# Fitting a minibinder to a cytochrome P460 domain

The target is a cytochrome P460 domain-containing protein from Oceanithermus.

Target sequence: MKRWTTVLAAALALAAAAQTNPTAAELWSWLLDQNFAERWQHVPGEPAGKHAGGPPHGAIQQIFANDVAFEALAQKRFPLPDGAVIVKENYDAQGRLYNLAVMRKVKGYNPEGGDWFWGYFTPEGGVLFEGKPALCVGCHAQKKASDWIFSGQE

Our starting binder, 70 residues long: SLRATLEAKARVYQDFIRAPKDKIAEIRRQLKTAGGGEAAKLQKKLRAQQTLYRTAKMQHAETIEAIRNL

Modelled complex:
Amino acid sequence: MKRWTTVLAAALALAAAAQTNPTAAELWSWLLDQNFAERWQHVPGEPAGKHAGGPPHGAIQQIFANDVAFEALAQKRFPLPDGAVIVKENYDAQGRLYNLAVMRKVKGYNPEGGDWFWGYFTPEGGVLFEGKPALCVGCHAQKKASDWIFSGQE
Amino acid sequence: SLRATLEAKARVYQDFIRAPKDKIAEIRRQLKTAGGGEAAKLQKKLRAQQTLYRTAKMQHAETIEAIRNL
């Protein structure tokens, strides 16, 4: 009884630490558990579903927001609150998914970059980039006024 | 696999190269007719795009070298 209780407590503690200090791998697992592609709304101010994109992202794209991100974006309330998540699915010109770009608001994580944690994934969940990559932060700094967000901010 | 991940990174870096390259060309066209404060703002944007371009090219080259060393 005590040994199994200790194991359960340790497992819960590890899960809690993962929730407060995410890695890209943990973000990916959480996104799958959210069933984001079927349950989340598309980012407001953009076409729903797949639509034309372009470099540095896919020729075709669709962009999801969790409830926290969607609510703030719909009201144009910046910065987005802690826990906001935006997922861009990038497709080639033939409509094949080839990567996902993810922004997650983590309060205090990177104040100079709007506290965004970045994850970039293969369709199978392989981590291409994570954290605060200079290319993600540097390019998105063009949109500081909309909290580093290009989507819906034309 | 590691090779597949590195190849996917290399493809992403190609997209990250193309975007600032196109933006640099656009800004240079705008600078031909810009003056004063507009030109100063465009020059600041140009430097930012040039930094993104150089960084993306360097990271792409490092990724290609990593693939070559597999």
């Amino acid at each position: 009884m005590k040994r199994w209780t200790t194991v359960l407590a340790a497992a819960l503690a590890l899960a809690a630490a993962a929730q407060t200090n995410p890695t890209a791998a943990e973000l990916w697992s959480w996104l799958l558990d959210q069933n984001f592609a079927e349950r989340w709304q598309h980012v407001p101010g953009e076409p729903a579903g797949k639509h034309a994109g372009g470099p540095p992202h896919g020729a075709i794209q669709q962009i999801f927001a969790n409830d926290v991100a969607f609510e703030a974006l719909a009201q144009k309330r910046f910065p987005l609150p802690d826990g906001a998540v935006i997922v861009k699915e990038n497709y080639d010109a033939q409509g094949r998914l080839y990567n996902l770009a993810v922004m997650r608001k983590v309060k205090g994580y990177n104040p100079e970059g709007g506290d965004w944690f970045w994850g970039y994934f293969t369709p199978e969940g392989g981590v291409l980039f994570e954290g605060k990559p200079a290319l993600c932060v540097g390019c998105h700094a063009q949109k500081k006024a909309s909290d580093w967000i290009f989507s819906g901010q034309e | 696999s590691l090779r597949a991940t590195l190849e996917a990174k290399a493809r992403v870096y190609q997209d990250f190269i193309r975007a600032p390259k196109d933006k640099i060309a656009e800004i240079r066209r705008q600078l031909k007719t810009a003056g004063g404060g507009e030109a100063a703002k465009l020059q600041k944007k140009l430097r930012a795009q040039q930094t993104l371009y150089r960084t993306a090219k360097m990271q792409h080259a490092e990724t290609i070298e990593a693939i070559r060393n597999l």

The target's site combines strand residues (Y98, N99, Y120, L128, F129), helical residues (A134, L135, G138, C139, Q142) and loops (P55 to H57, T122, P123, G126, V127). Two binder helices face it. All structures and binding effects here come from computation, not experiment.

Each step alters the current lead, initially the starting binder. Changed positions are always the binder's, and the residues they touch are the target's.

## The proline loop and nearby strands

What happens with D to W at position 15, A to F at position 19 and L to M at position 52? D15 hydrogen bonds to Y98 and touches P56, A19 meets P55 and P56, and L52 rests on L135, G138 and C139. The variant ranks far worse. Both new rings reach the prolines, but the hydrogen bond disappears and M52 keeps only C139, two losses that may explain the drop.

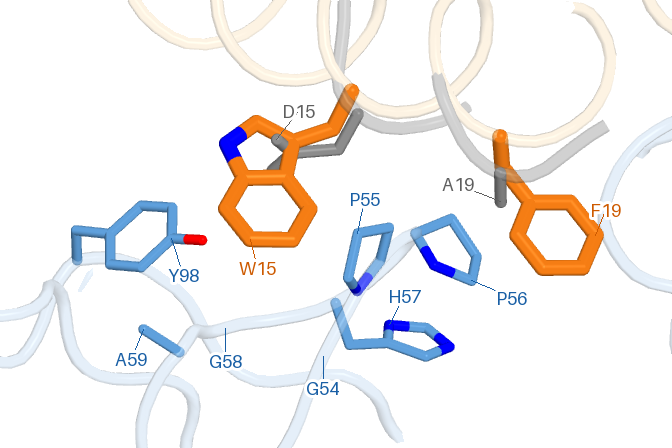
D to W at position 15 and A to F at position 19 near target P55, P56 and Y98, with old side chains gray, new ones orange and target residues blue. Each close-up shows one of several predicted models, with close polar atoms joined by dashes; the text goes by what most predictions agree on, which may be fewer bonds.

How about R to H at position 11, V to G at position 12 and Q to R at position 49? R11 lies against Y98, V12 against Y120 and F129, and Q49 grazes Q142. Predicted binding is much worse, with no reliable placement of the binder. Glycine may both empty a hydrophobic contact and loosen the helix.

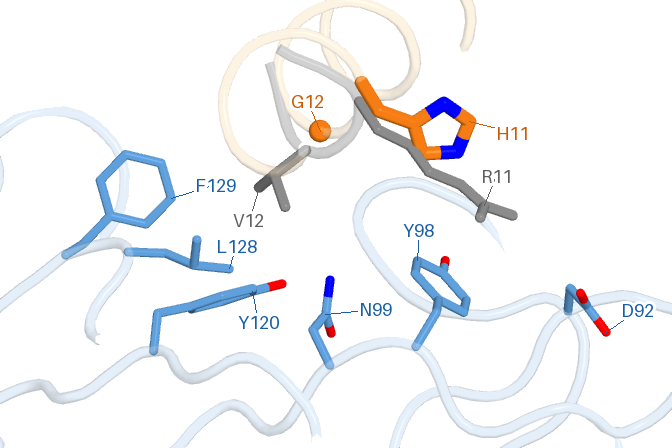
R to H at position 11 and V to G at position 12, overlaid on the earlier pose near target Y98, Y120 and F129.

Where do F to L at position 16, R to E at position 18 and Q to Y at position 49 take us? F16 spans P56, Y120 and L135, R18 touches P55, and Q49 skims Q142. The modelled interaction gets much weaker. Y49 gains a hydrogen bond to Q142, but L16 misses Y120, E18 has no lasting contact, and binder D15 loses its bond to Y98. Leucine may be too small here.

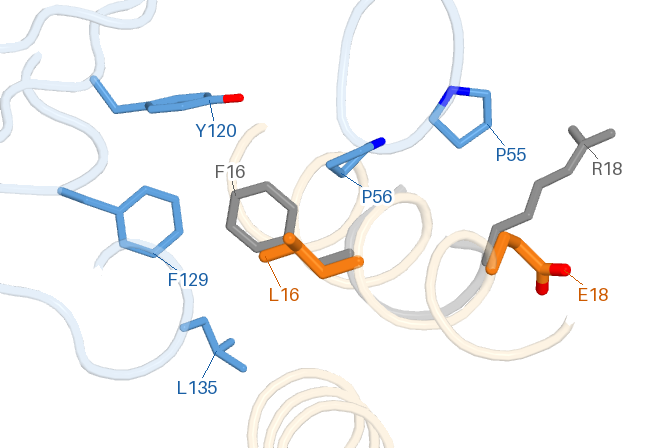
F to L at position 16 and R to E at position 18 beside target P55, P56, Y120 and L135.

What follows from V to L at position 12, A to Q at position 19 and A to G at position 56? These residues contact Y120 and F129, the two prolines, and L135, respectively. The combination is expected to hurt badly. L12 adds L128, but Q19 loses P55, G56 hardly reaches L135, and binder positions 8, 11 and 15 shed contacts. Extra bulk at 12 might displace the helix.

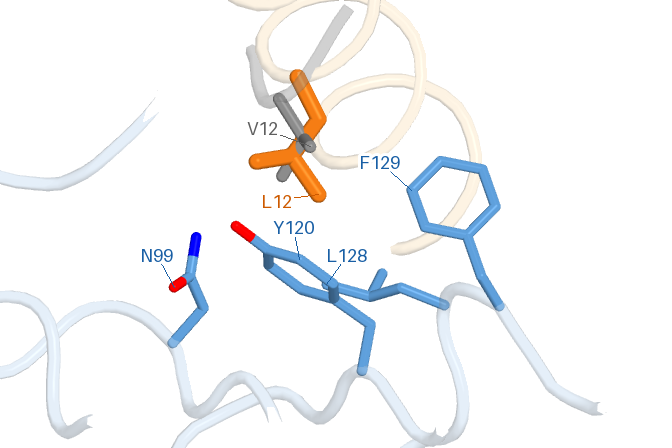
V to L at position 12 among target Y120, L128 and F129.

What about T to M at position 5, A to L at position 8 and R to L at position 11? T5 brushes V127 and L128, A8 touches L128, and R11 meets Y98. This is predicted to be harmless but no improvement, so the lead stays. M5 reaches T122, G126 and L128, and L8 finds T122, while L11 leaves Y98. Gains and losses may cancel.

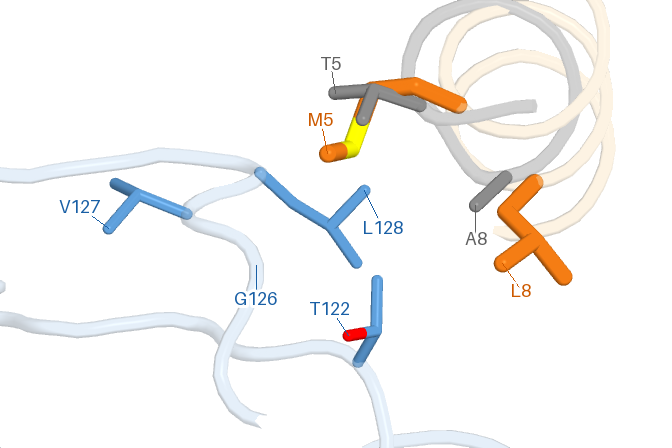
T to M at position 5 and A to L at position 8 near target T122, G126 and L128.

## Around the target's L135

How does the binder take V to M at position 12, T to V at position 55 and A to F at position 56? V12 contacts Y120 and F129, while the other two touch L135. It ranks far worse, and its pose is uncertain. Larger side chains at 12 and 56 could crowd the interface.

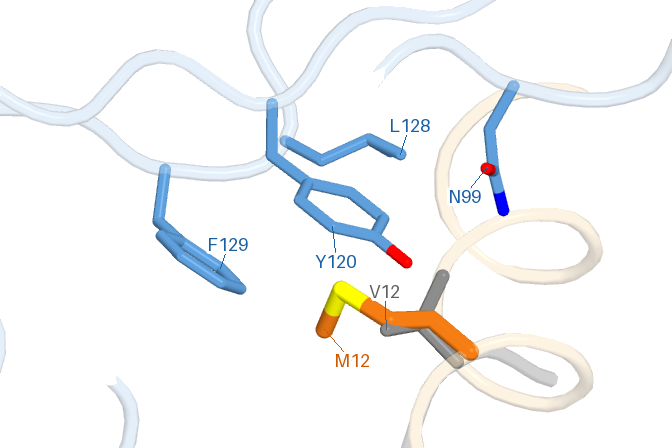
V to M at position 12 near target Y120 and F129.

And F to L at position 16, Q to R at position 49 and L to A at position 52? F16 covers P56, Y120 and L135, Q49 grazes Q142, and L52 covers L135, G138 and C139. This is predicted to be very harmful. No dependable pose emerges, perhaps because two hydrophobic side chains around L135 shrink together.

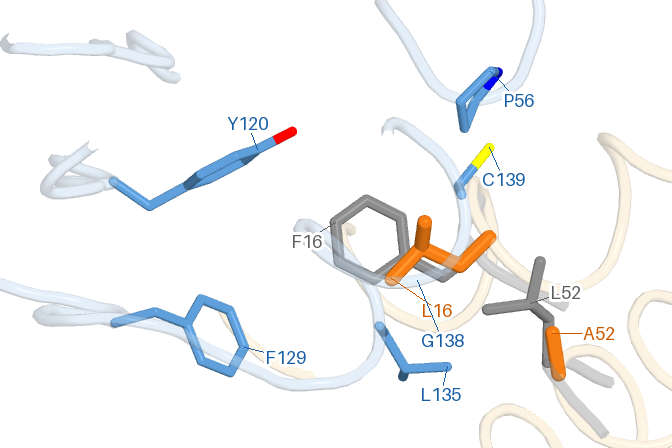
F to L at position 16 and L to A at position 52 around target Y120, L135 and C139.

What comes of Y to M at position 13, A to F at position 19 and Q to Y at position 49? Y13 lies on F129 and L135, A19 on the prolines, and Q49 just reaches Q142. The variant ranks better and becomes the current lead, carrying all three changes forward.

M13 and F19 keep their predecessors' partners, and Y49 hydrogen bonds to Q142. Elsewhere, binder T5 gains G126 and F16 gains H57, while positions 8, 11 and 12 each lose a contact. The new bond may help, but F19 and Y49 both appeared in poorer variants, so neither earns the credit alone.

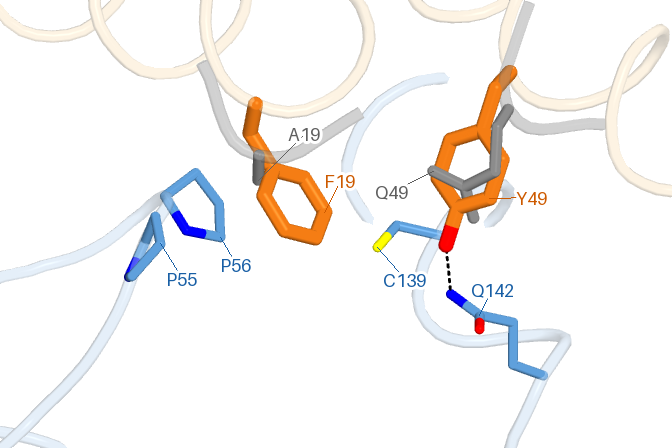
A to F at position 19 and Q to Y at position 49 with target P55, P56 and Q142.

What do F to W at position 16, T to S at position 55 and A to S at position 56 do? F16 now touches P56, H57, Y120 and F129, and the other two meet L135. The modelled interaction weakens sharply. W16 trades H57 for L135, both serines scarcely touch L135, and binder L52 loses G138 and C139. Small polar groups probably make a poor cover for leucine.

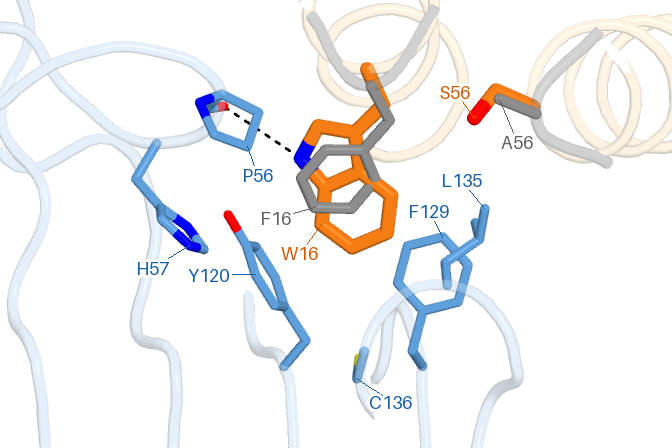
F to W at position 16 and A to S at position 56 near target Y120, F129 and L135.

## The L128 strand and the neighboring helix

How do K to E at position 9, F to L at position 19 and L to V at position 52 fare? K9 hydrogen bonds to the L128 backbone and lies along L128 and F129. F19 covers the prolines, and L52 the target helix. The trio is expected to hurt greatly, and the binder cannot be placed reliably. Glutamate cannot donate lysine's hydrogen bond, which may contribute.

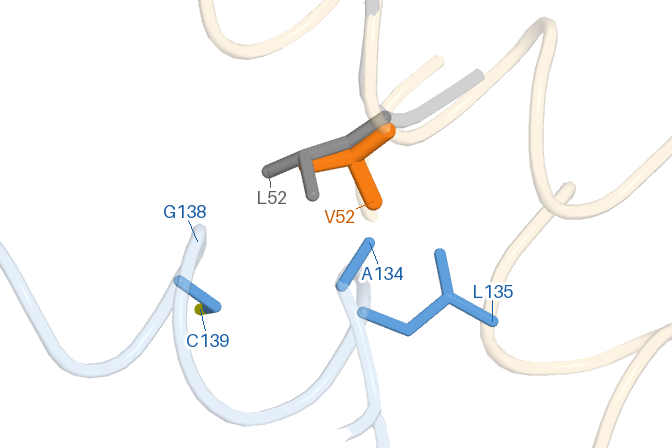
L to V at position 52, overlaid on the earlier pose by target L135, G138 and C139.

What if we make K to P at position 9, V to I at position 12 and L to D at position 52? K9 holds L128 and F129, V12 touches Y120, and L52 meets L135, G138 and C139. The design ranks far worse, without a trustworthy pose. Proline tends to break helices, and aspartate would bring charge to a nonpolar patch.

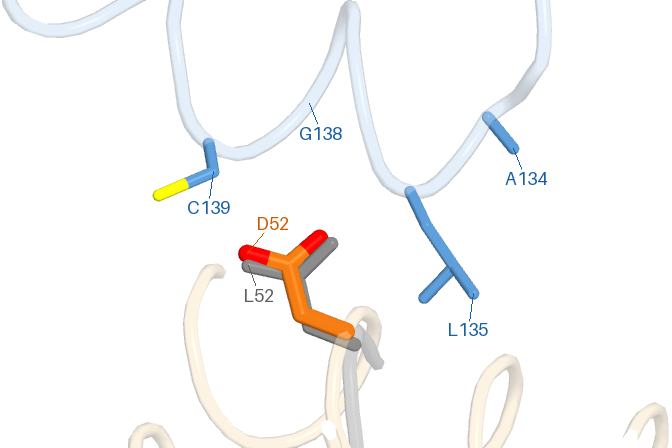
L to D at position 52, overlaid on the earlier pose by target L135, G138 and C139.

What is the effect of K to R at position 9, D to S at position 15 and A to F at position 56? K9 bonds to the L128 backbone, D15 bonds to Y98, and A56 touches L135. Predicted binding is far worse, and the pose is unresolved. Serine may fall short of Y98, and phenylalanine may not fit at 56.

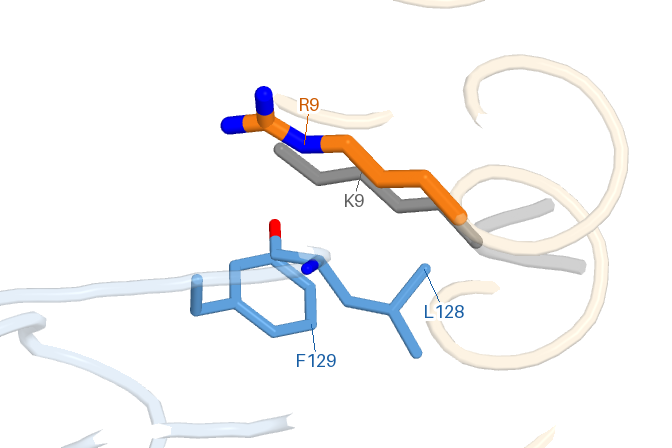
K to R at position 9 beside target L128 and F129.

Suppose K to R at position 9 comes with F to Y at position 16 and A to V at position 56? The originals meet L128 and F129, the patch around Y120, and L135, respectively. This is predicted to be strongly harmful. R9 preserves lysine's contacts and V56 still touches L135, but Y16 reaches only P56 and L135. Binder D15 loses its hydrogen bond, and T5 and M13 lose contacts. The added hydroxyl or bulkier valine may shift the fit.

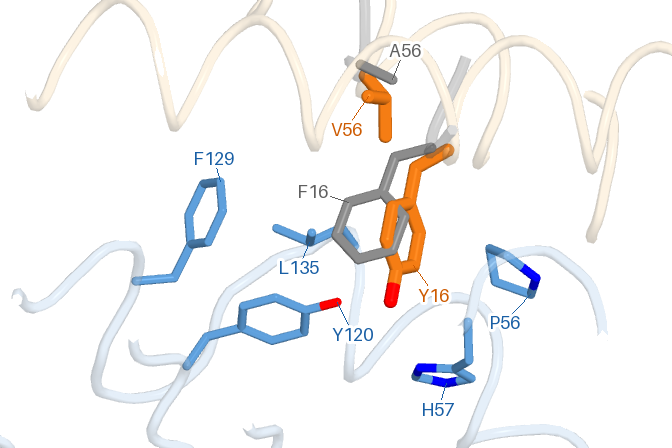
F to Y at position 16 and A to V at position 56 near target P56, Y120 and L135.

## Along the binder's first helix

What happens with A to L at position 8, P to F at position 20 and A to E at position 25? A8 only brushes T122 and L128, and the others have no persistent partner. The modelled interaction gets stronger, and all three changes enter the current lead.

L8 rests on Y98 and T122, F20 reaches L135 and C139, and E25 stays clear of the target. Binder T5 gains T122 and V12 gains Y98, while F16 loses H57. The added hydrophobic coverage plausibly helps, as might removing a helical proline, though no change is tested alone.

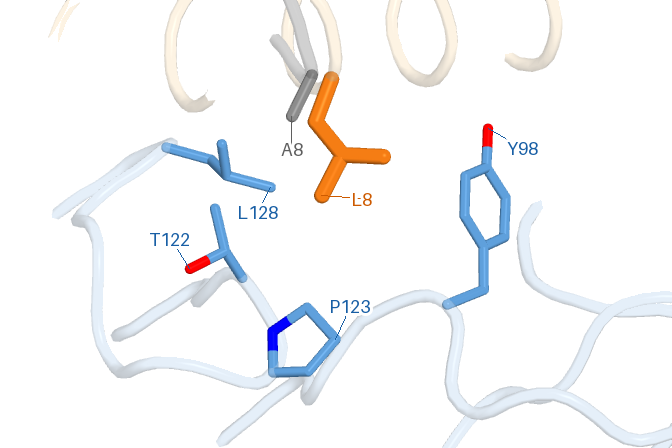
A to L at position 8 near target Y98 and T122.

How about R to I at position 11, M to W at position 13 and T to V at position 55? R11 skims Y98, M13 contacts F129 and L135, and T55 touches L135. The result ranks much worse. I11 meets Y98 and W13 keeps both partners, yet binder positions 55 and 56 fall away from L135. Tryptophan might wedge the second helix outward.

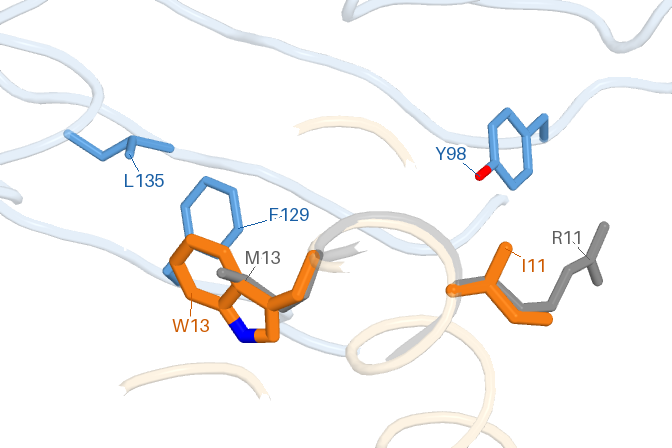
R to I at position 11 and M to W at position 13 with target Y98, F129 and L135.

What comes of M to L at position 13, F to A at position 19 and R to K at position 28? M13 touches F129 and L135, F19 covers the prolines, and R28 has no regular partner. The variant ranks about the same and is not adopted. L13 and binder F20 lose L135, K28 makes no lasting contact, and A19 still meets both prolines. A ring at 19 appears dispensable.

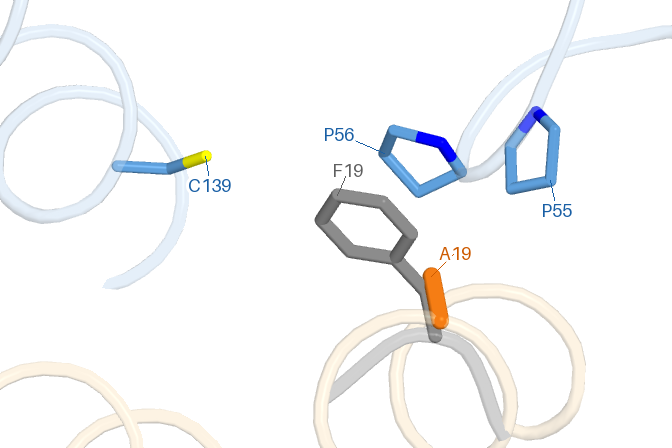
F to A at position 19 beside target P55 and P56.

Where do L to Y at position 8, K to F at position 9 and F to L at position 19 leave the binder? L8 contacts Y98 and T122, K9 holds L128 and F129, and F19 meets the prolines. They are expected to hurt severely, and no convincing pose appears. Adjacent rings may crowd the strands, and phenylalanine cannot supply lysine's hydrogen bond.

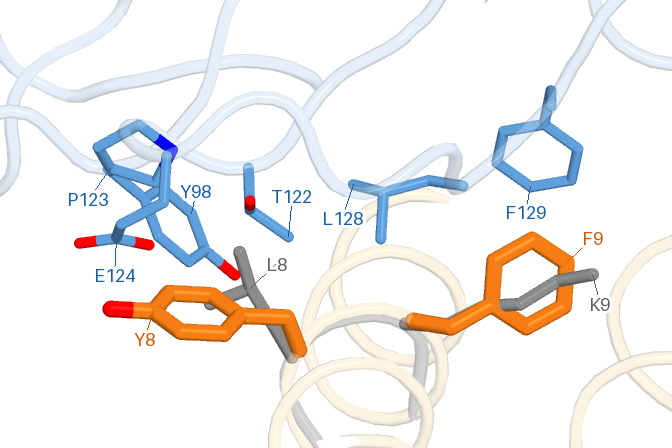
L to Y at position 8 and K to F at position 9, overlaid on the earlier pose near target Y98, T122, L128 and F129.

And F to W at position 16, F to D at position 20 and A to N at position 56? F16 spans P56, Y120, F129 and L135, F20 covers L135 and C139, and A56 touches L135. The design is predicted to bind far worse. W16 trades F129 for H57, D20 disengages, and N56 only grazes L135, which binder M13, L52 and T55 also lose. The polar replacements probably disrupt this hydrophobic cluster.

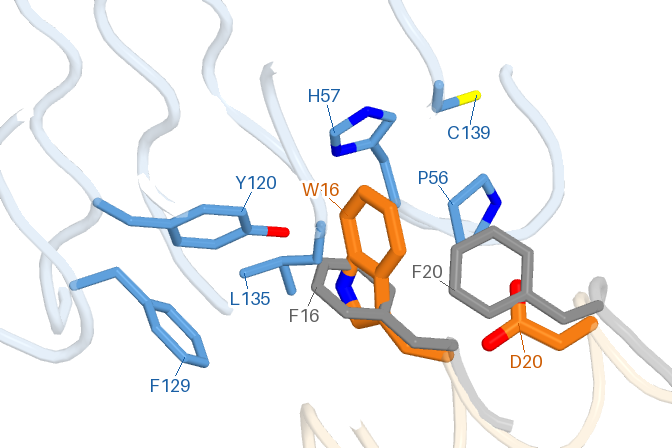
F to W at position 16 and F to D at position 20 near target F129, L135 and C139.

## What this target wants

The best design carries L8, M13, F19, F20, E25 and Y49. It ranks far better than the start, with a confidently predicted interface.

Its sequence: SLRATLELKARVMQDFIRFFKDKIEEIRRQLKTAGGGEAAKLQKKLRAYQTLYRTAKMQHAETIEAIRNL

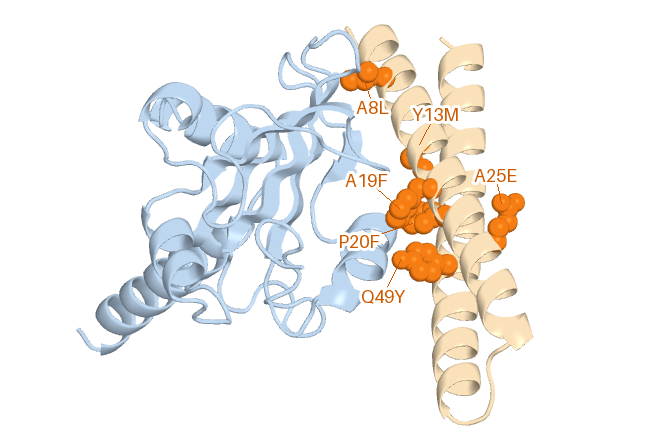
The final complex, with the target pale blue, the binder pale orange and side chains that differ from the start as orange spheres.

Because changes came in groups, preferences at single positions are inferences. The predictions favor a hydrophobic cluster around target L135, built from binder M13, F16, F20 and L52, with compact T55 and A56 alongside. Modestly sized V12 and L8 cover the target's Y120, Y98 and T122.

They also favor side chains that can hydrogen bond: binder K9 to the target's L128 backbone, D15 to Y98, and Y49 to Q142. Binder position 19 can meet the target's prolines with either alanine or phenylalanine.

The predictions argue against adding charged or small polar groups around target L135, putting glycine or proline at helical contacts, and enlarging binder positions 12 or 56. Every variant that replaces binder K9, V12, D15, F16, L52 or A56 ranks far worse, so those are the residues to preserve first.